The target is an immunity protein 63 domain-containing protein from an Anaerolineales bacterium.

Target sequence: MNLDELKQRLHDAGCNTGNYHIGEPWVVSDVYCLAKRNGRFYFFYTERGQDSPPEKIFDNEAEACQYYYDFVMNIRHNHLVGFYQSANSLQRHAAFLEKHGIATTYDKIPYGGWHDPRYRLFVEGMAIFTVRQLLPNLPLNDQSELPHAD

Starting binder sequence: MTKEELKKLLEEFYKLRRKYKRNRHNMSDKEKKKAIVKLFELARKVAKESEEEAVRKSIMELAKEIIFFDIQ

Predicted complex (target, then binder):
């Protein structure tokens, strides 16, 4: 496996792009990266342009790519698809997705305190591709209109 | 609340936020929820007690950023 194949496989598996980065981390933060530098492959964490000392260094591309693939595939890839003030909106949008065979999870956040919560709606992994086909304007909110179920 | 107590709340907030950002990949849903709830509790306490408007606004924005890490 080379870097291009690695990138394609992680994408096709429905990995959240917030959980991995291949290449120099010029425009990303708070993620573990795999980067090729002077013929070697470096696995490291980046935070606001500050790279950690590498946790792993590889001379072999296939080994580096397999290590990083296994690392990323061990992460849970939740995708935020809805953000609501209303529990009713959450329920309606979750029911729509569930009706289309898409499993959902959710949580409740005390955003302005427990009297002013927010609800987050998630789908897992590859389900994001189906959600994007059904609902092109993500994330959903209380104002979002759902297409009619046929 | 004293200035020293407020400083300790700020330090606790920044430590927890940094830990969350770095470790979230290996956290369970229960662990993530606990961390997010605590971050918002700390942020609201700082925002209530700080005399500086810039601190009040920035602390809540830093807590809110955590919510959207999974948008991709």
């Amino acid at each position: 496996m080379n870097l291009d194949e690695l990138k394609q496989r992680l994408h096709d598996a429905g990995c959240n792009t917030g959980n991995y980065h291949i290449g120099e981390p010029w425009v990303v933060s708070d993620v573990y990266c795999l980067a090729k530098r002077n013929g070697r492959f470096y696995f490291f964490y980046t935070e606001r342009g500050q790279d950690s000392p590498p946790e792993k260094i590889f001379d072999n591309e296939a080994e580096a790519c397999q290590y990083y693939y296994d690392f990323v595939m061990n992460i849970r890839h939740n995708h935020l698809v809805g953000f609501y003030q209303s529990a009713n909106s959450l329920q309606r949008h979750a029911a729509f997705l569930e009706k289309h065979g898409i499993a959902t999870t959710y949580d409740k956040i005390p955003y302005g305190g427990w009297h002013d919560p927010r609800y987050r709606l998630f789908v897992e992994g590859m389900a994001i591709f189906t959600v994007r086909q059904l609902l092109p304007n993500l994330p959903l909110n209380d104002q979002s209109e759902l297409p009619h179920a046929d | 609340m004293t200035k020293e107590e407020l400083k300790k709340l700020l330090e606790e907030f920044y430590k927890l936020r940094r830990k969350y950002k770095r470790n979230r990949h290996n956290m369970s849903d229960k662990e993530k929820k606990k961390a997010i709830v605590k971050l918002f509790e700390l942020a609201r306490k700082v925002a209530k007690e700080s005399e500086e408007e810039a601190v009040r606004k920035s602390i809540m924005e830093l807590a809110k950023e955590i919510i959207f890490f999974d948008i991709q």

Every structure and effect described here is a computed prediction, and none has been checked at the bench.

## Mutant 1: position 67

Phenylalanine in place of Ile67 probably impairs binding severely. In the starting binder, our first baseline, Ile67 sits in helix 3 against the target's Phe83, Ile109, Tyr111 and Arg120, and its backbone hydrogen-bonds to Arg120. The mutant cannot be placed reliably on the target, so there are no new contacts to read. My guess is that the ring is too bulky for this spot.

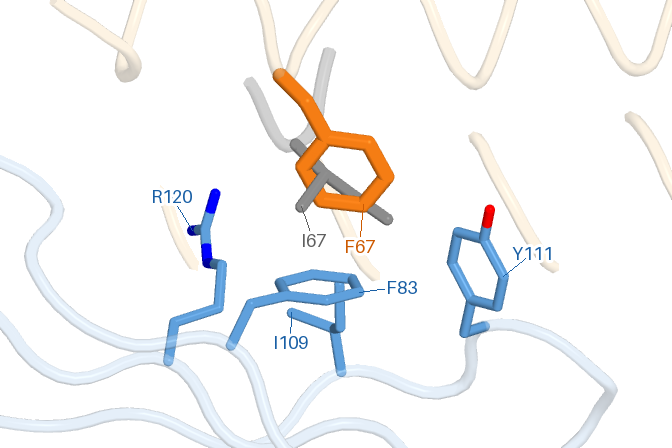
Phenylalanine in place of Ile67 near the target's Phe83, Ile109, Tyr111 and Arg120, with the old side chain gray, the new one orange and target residues blue. Only one of the repeated predictions is pictured each time, with dashes for its possible hydrogen bonds; some don't hold up in repeat predictions, and the text doesn't count them.

## Mutant 2: position 64

Once tyrosine is introduced in place of Lys64, the binder is predicted to become weaker. Both side chains rest against the target's Tyr111 from helix 3, and the binder's Phe40 even picks up the target's Pro110. These contacts don't explain the loss, but an aromatic neighbor does not automatically make a ring the better choice.

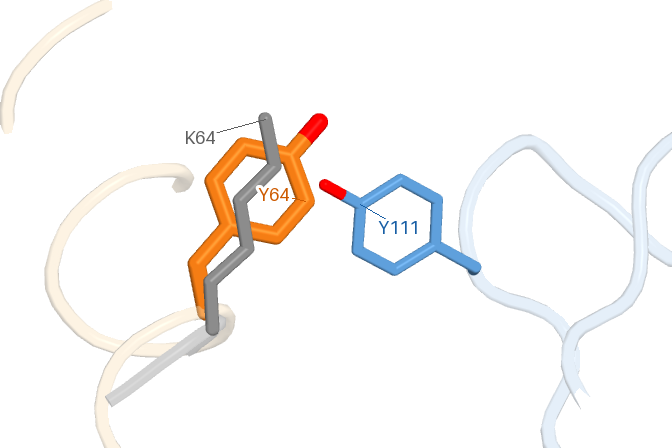
Tyrosine in place of Lys64, with the target's Tyr111.

## Mutant 3: position 36

With leucine in place of Ile36, the modelled complex holds together about as tightly as the baseline. Ile36, in helix 2, leans on the target's Ile109, whereas leucine only grazes the target's Arg120. Meanwhile the target's Glu47 loses its salt bridge to the binder's Lys21 and gains contact with the binder's Arg18. The Ile109 contact seems dispensable here, and we keep isoleucine.

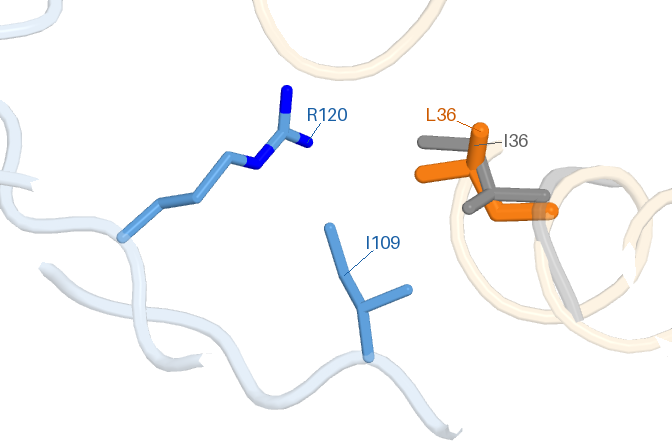
Leucine in place of Ile36, with the target's Ile109 and Arg120.

## Mutant 4: position 67

For alanine in place of Ile67, the model expects binding to rise sharply. Alanine keeps the backbone hydrogen bond to the target's Arg120 but gives up isoleucine's packing with Phe83, Ile109, Tyr111 and Arg120. The binder's Phe40 shifts from the target's Ile109 to Pro110, and the binder's Arg44 loses its bond to the Pro110 backbone.

Counting contacts would mislead you here. Given the phenylalanine result, I infer that the site is cramped and a methyl group lets the helix settle more comfortably. This mutant becomes the baseline.

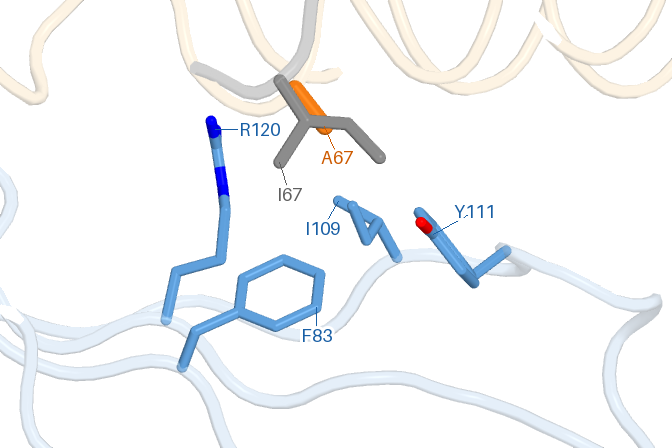
Alanine in place of Ile67, with the target's Phe83, Ile109, Tyr111 and Arg120.

## Mutant 5: positions 24 and 64

If leucine were put in place of Arg24 and arginine in place of Lys64, binding would probably be badly compromised. Arg24, in helix 1, hydrogen-bonds to the backbone of the target's Gly18 and Asp30. Leucine cannot do that and finds no lasting partner, and the binder's His25 also loses the target's Asn19. Arg64 still lies against the target's Tyr111, and the binder's Phe40 and Gln72 gain contacts. I suspect position 24, though this pair cannot settle it.

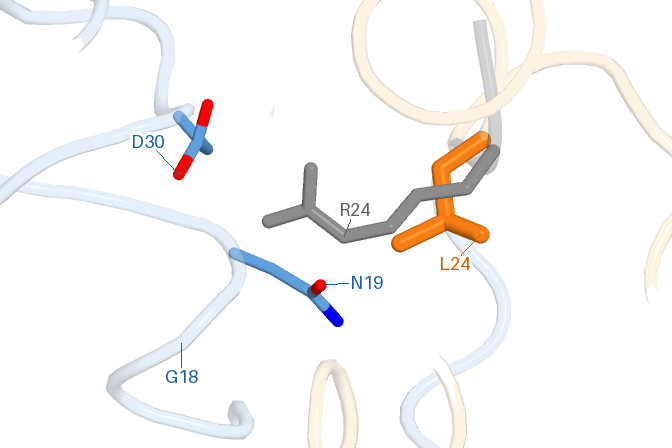
Leucine in place of Arg24, with the target's Gly18, Asn19 and Asp30.

## Mutant 6: position 24

The predicted outcome of serine in place of Arg24 is a large loss in target engagement. The model finds no dependable arrangement for this complex. Serine can hydrogen-bond, but it is presumably too short to reach the target backbone at Gly18 and Asp30. This substitution isolates position 24, and suggests that arginine's length and charged tip matter more than polarity alone.

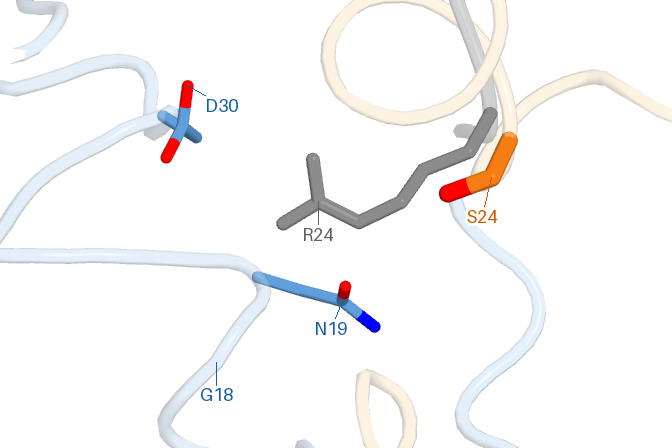
Serine in place of Arg24, with the target's Gly18, Asn19 and Asp30.

## Mutant 7: positions 22 and 62

Valine in place of Arg22, together with phenylalanine in place of Leu62, probably makes little difference to binding. In helix 1, valine keeps arginine's contact with the target's Tyr45 and adds Asp30, but forfeits a salt bridge to Glu55. In helix 3, Leu62 only brushes the target's Arg48, and phenylalanine has no consistent partner.

The binder's Arg44 regains its bond to the target's Pro110, while the binder's Lys21 loses its bond to Tyr45. Arg24 also loses its bonds to the target backbone, so those alone may not explain why that arginine matters. The baseline stays.

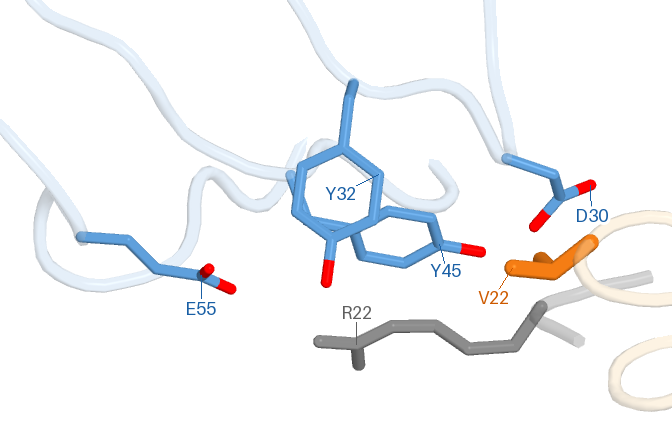
Valine in place of Arg22, with the target's Asp30, Tyr32, Tyr45 and Glu55.

## Mutant 8: positions 17 and 67

With tyrosine in place of Arg17 and glycine in place of Ala67, the binder is expected to become far weaker. Arg17, in helix 1, sits near the target's Arg48, so removing its charge might relieve repulsion, but the mutant yields no trustworthy complex to inspect. Glycine tends to destabilize helices and could loosen the backbone that bonds to the target's Arg120. Either substitution could be responsible.

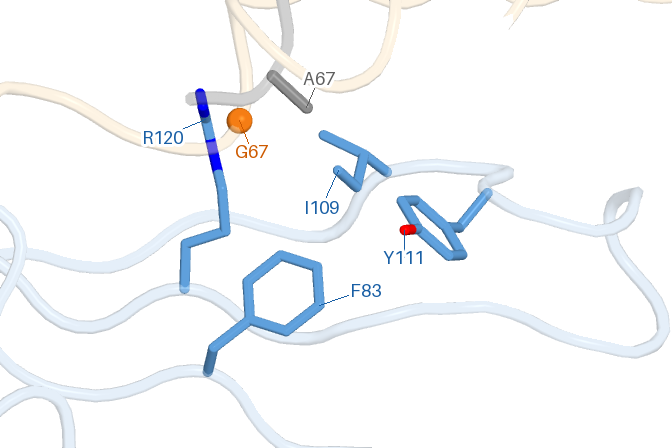
Glycine in place of Ala67, with the target's Phe83, Ile109, Tyr111 and Arg120.

## Mutant 9: position 44

The variant with leucine in place of Arg44 is predicted to bind more tightly than the baseline. By this point Arg44, in helix 2, only rests against the target's Gly113. Leucine covers both Gly112 and Gly113, and the binder's Phe40 recovers its contact with the target's Ile109. Glycines leave the loop's backbone exposed, and a compact side chain plausibly fits over it better than a long, flexible, charged one. This is the new baseline.

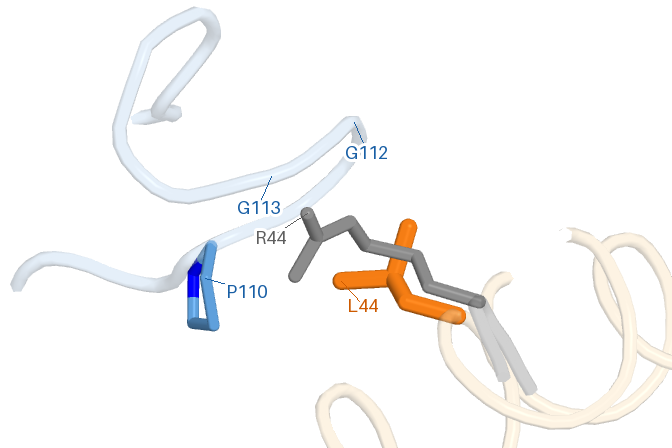
Leucine in place of Arg44, with the target's Pro110, Gly112 and Gly113.

## Mutant 10: position 70

For threonine in place of Asp70, the model expects binding to fall. Asp70 lies in the binder's C-terminal tail, where its backbone hydrogen-bonds to the target's Asn16 and pairs with the backbone of Leu80. Threonine trades these for a hydrogen bond to the target's Arg120. The binder's Ile71 gains the target's Phe122, while its Phe68 loses Tyr111. The branched side chain may push the tail into a less favorable shape.

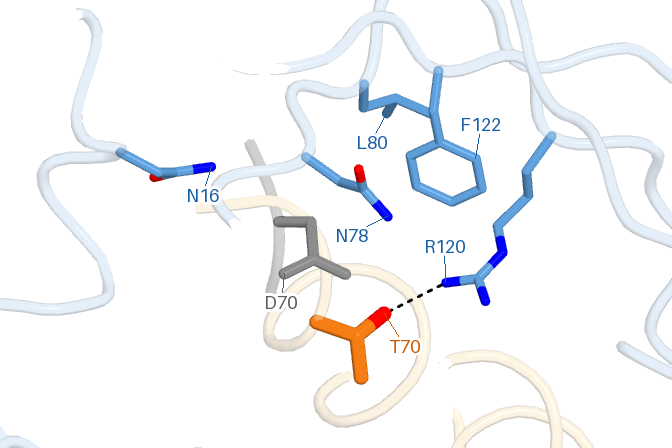
Threonine in place of Asp70, with the target's Asn16, Asn78, Leu80, Arg120 and Phe122.

## Mutant 11: position 37

If alanine were put in place of Val37, binding would probably be about the same. From helix 2, valine touches the target's Pro110 and Trp114, and alanine reaches only Pro110. The binder's Phe40 and Leu44 also slip off the target's Ile109 and Gly113, respectively. That packing apparently contributes little, but trimming it earns nothing, so valine stays.

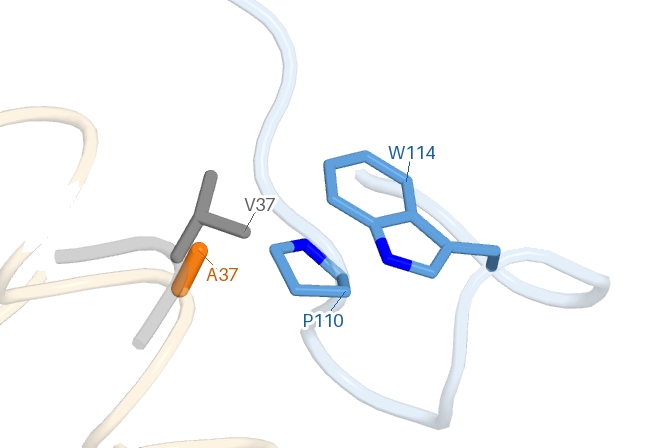
Alanine in place of Val37, with the target's Pro110 and Trp114.

## Mutant 12: positions 29 and 44

The computed outcome of glutamine in place of Asp29, along with histidine in place of Leu44, is improved target engagement. Both sit in helix 2. Position 29 exchanges a salt bridge with the target's Arg76 for hydrogen bonds to Asn78 and Thr105. Histidine still covers the target's Gly112 and Gly113 and adds hydrogen bonds to the backbone of Pro110, Tyr111 and Gly113. The binder's Gln72 also gains a hydrogen bond to the target's His79.

A flat ring with polar nitrogens looks well suited to exposed backbone, but we can't divide the credit between the substitutions. Both enter the baseline.

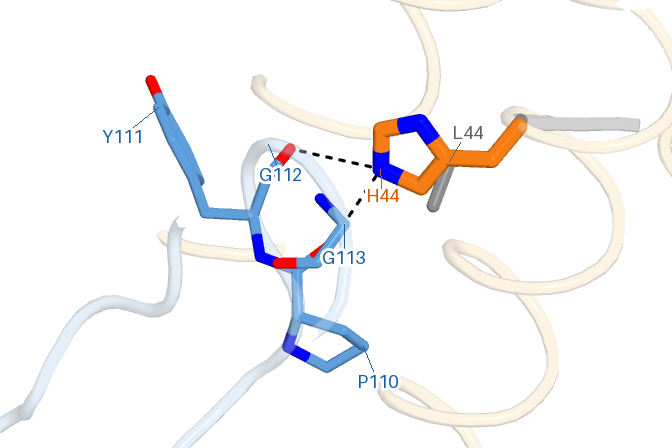
Histidine in place of Leu44, with the target's Pro110, Tyr111, Gly112 and Gly113.

## Mutant 13: position 70

Threonine in place of Asp70, now on the updated baseline, probably impairs binding. This time the backbone bond to the target's Asn16 survives, but the pairing with Leu80 is again lost. The binder's Lys21, Arg24 and Glu41 also lose polar contacts with the target's Glu47, Asn19 and Trp114, respectively. Since both threonine mutants lack the Leu80 pairing, it is the likeliest common cause.

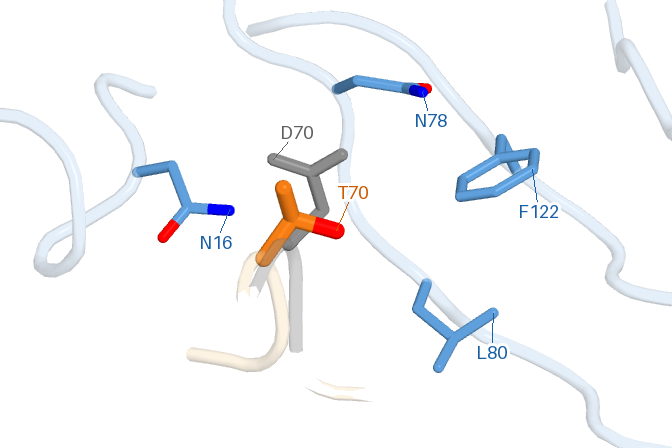
Threonine in place of Asp70, with the target's Asn16, Asn78, Leu80 and Phe122.

## Mutant 14: position 21

Once arginine is introduced in place of Lys21, the binder is predicted to be neither much tighter nor much weaker. This helix 1 position keeps its salt bridges to the target's Asp30 and Glu47 and its backbone bond to Tyr45. Arginine packs less with Asp30 and approaches the target's similarly charged Arg48, while the binder's Arg22 loses a bond to Tyr32. Either positive residue seems to serve, and lysine stays.

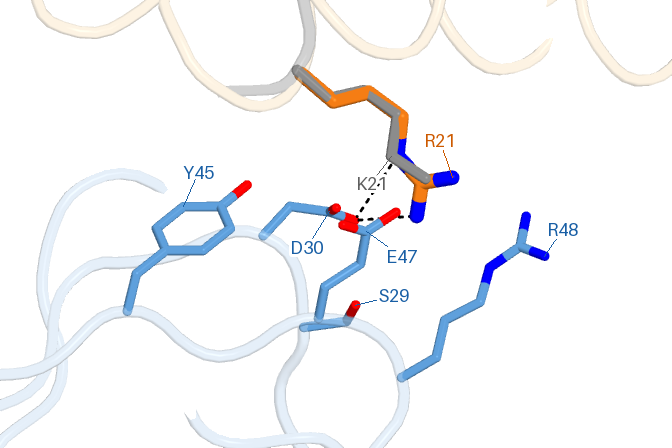
Arginine in place of Lys21, with the target's Ser29, Asp30, Tyr45, Glu47 and Arg48.

## Mutant 15: position 69

With histidine in place of Phe69, the modelled complex is about as tight as the baseline. Both rings lie against the target's Asp30 from the binder's tail, and histidine adds a hydrogen bond to it. That bond may merely repay the cost of pulling polar groups out of water. The substitution is not kept.

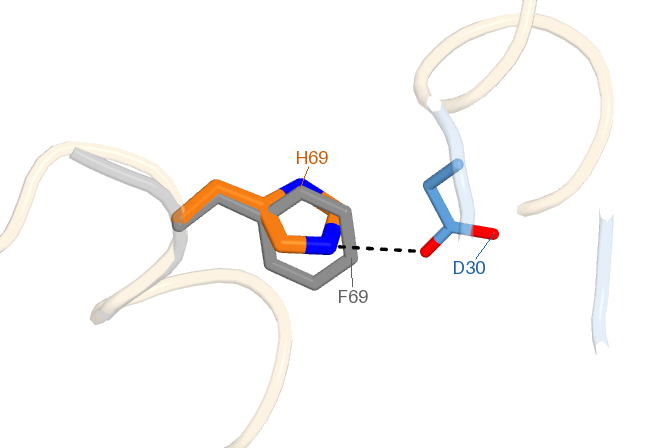
Histidine in place of Phe69, with the target's Asp30.

## Mutant 16: position 33

For glutamine in place of Lys33, the model expects binding to hold roughly steady. Both residues touch the target's Asp107 from helix 2, and glutamine adds a bond to the target's Lys108 backbone. The binder's Gln29 swaps the target's Thr105 for Asp107 and Phe122, while its Ala67 loses contact with Tyr111. These changes seem to cancel, leaving the baseline as it is.

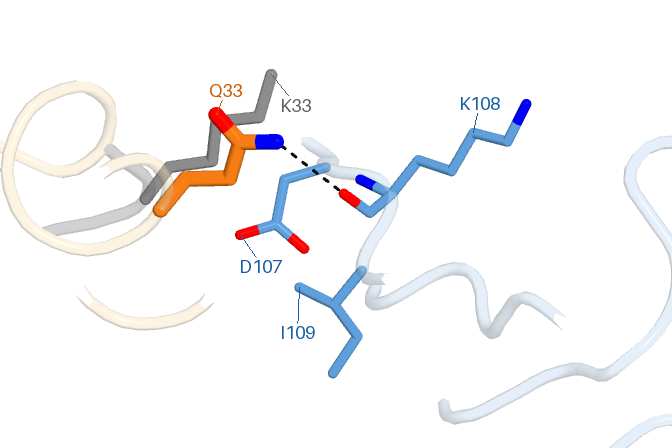
Glutamine in place of Lys33, with the target's Asp107, Lys108 and Ile109.

## What this target wants

The best design is mutant 12, which carries Gln29, His44 and Ala67 and is predicted to bind far better than the starting binder.

Final binder sequence: MTKEELKKLLEEFYKLRRKYKRNRHNMSQKEKKKAIVKLFELAHKVAKESEEEAVRKSIMELAKEIAFFDIQ

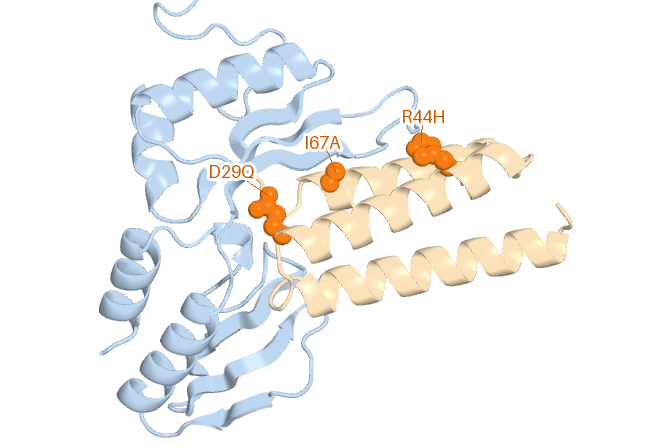
The final complex, with the target pale blue, the binder pale orange and the side chains that differ from the start as orange spheres.

In helix 1, the predictions favor arginine at 24, reaching the target's Gly18, Asn19 and Asp30, and accept lysine or arginine at 21, between the target's Asp30 and Glu47. In helix 2, Phe40 lies across the target's Ile109, Pro110 and Tyr111, though it is never varied. Position 44 seems to want a compact side chain over the target's glycine loop: leucine outdoes arginine, and histidine paired with Gln29 does better still.

In helix 3, the clearest predicted gain comes from a small residue, alanine, at 67, beside the target's Tyr111 and Arg120. In the tail, the predictions favor Asp70 with its backbone paired to the target's Leu80, which the binder's Phe68 and Ile71 also contact.

Positions 22, 33, 36, 37, 62 and 69 tolerate the substitutions tried. The predictions argue against phenylalanine at 67, serine at 24, tyrosine at 64 and threonine at 70. Leucine at 24 and glycine at 67 are also suspect, although each appears only alongside another substitution.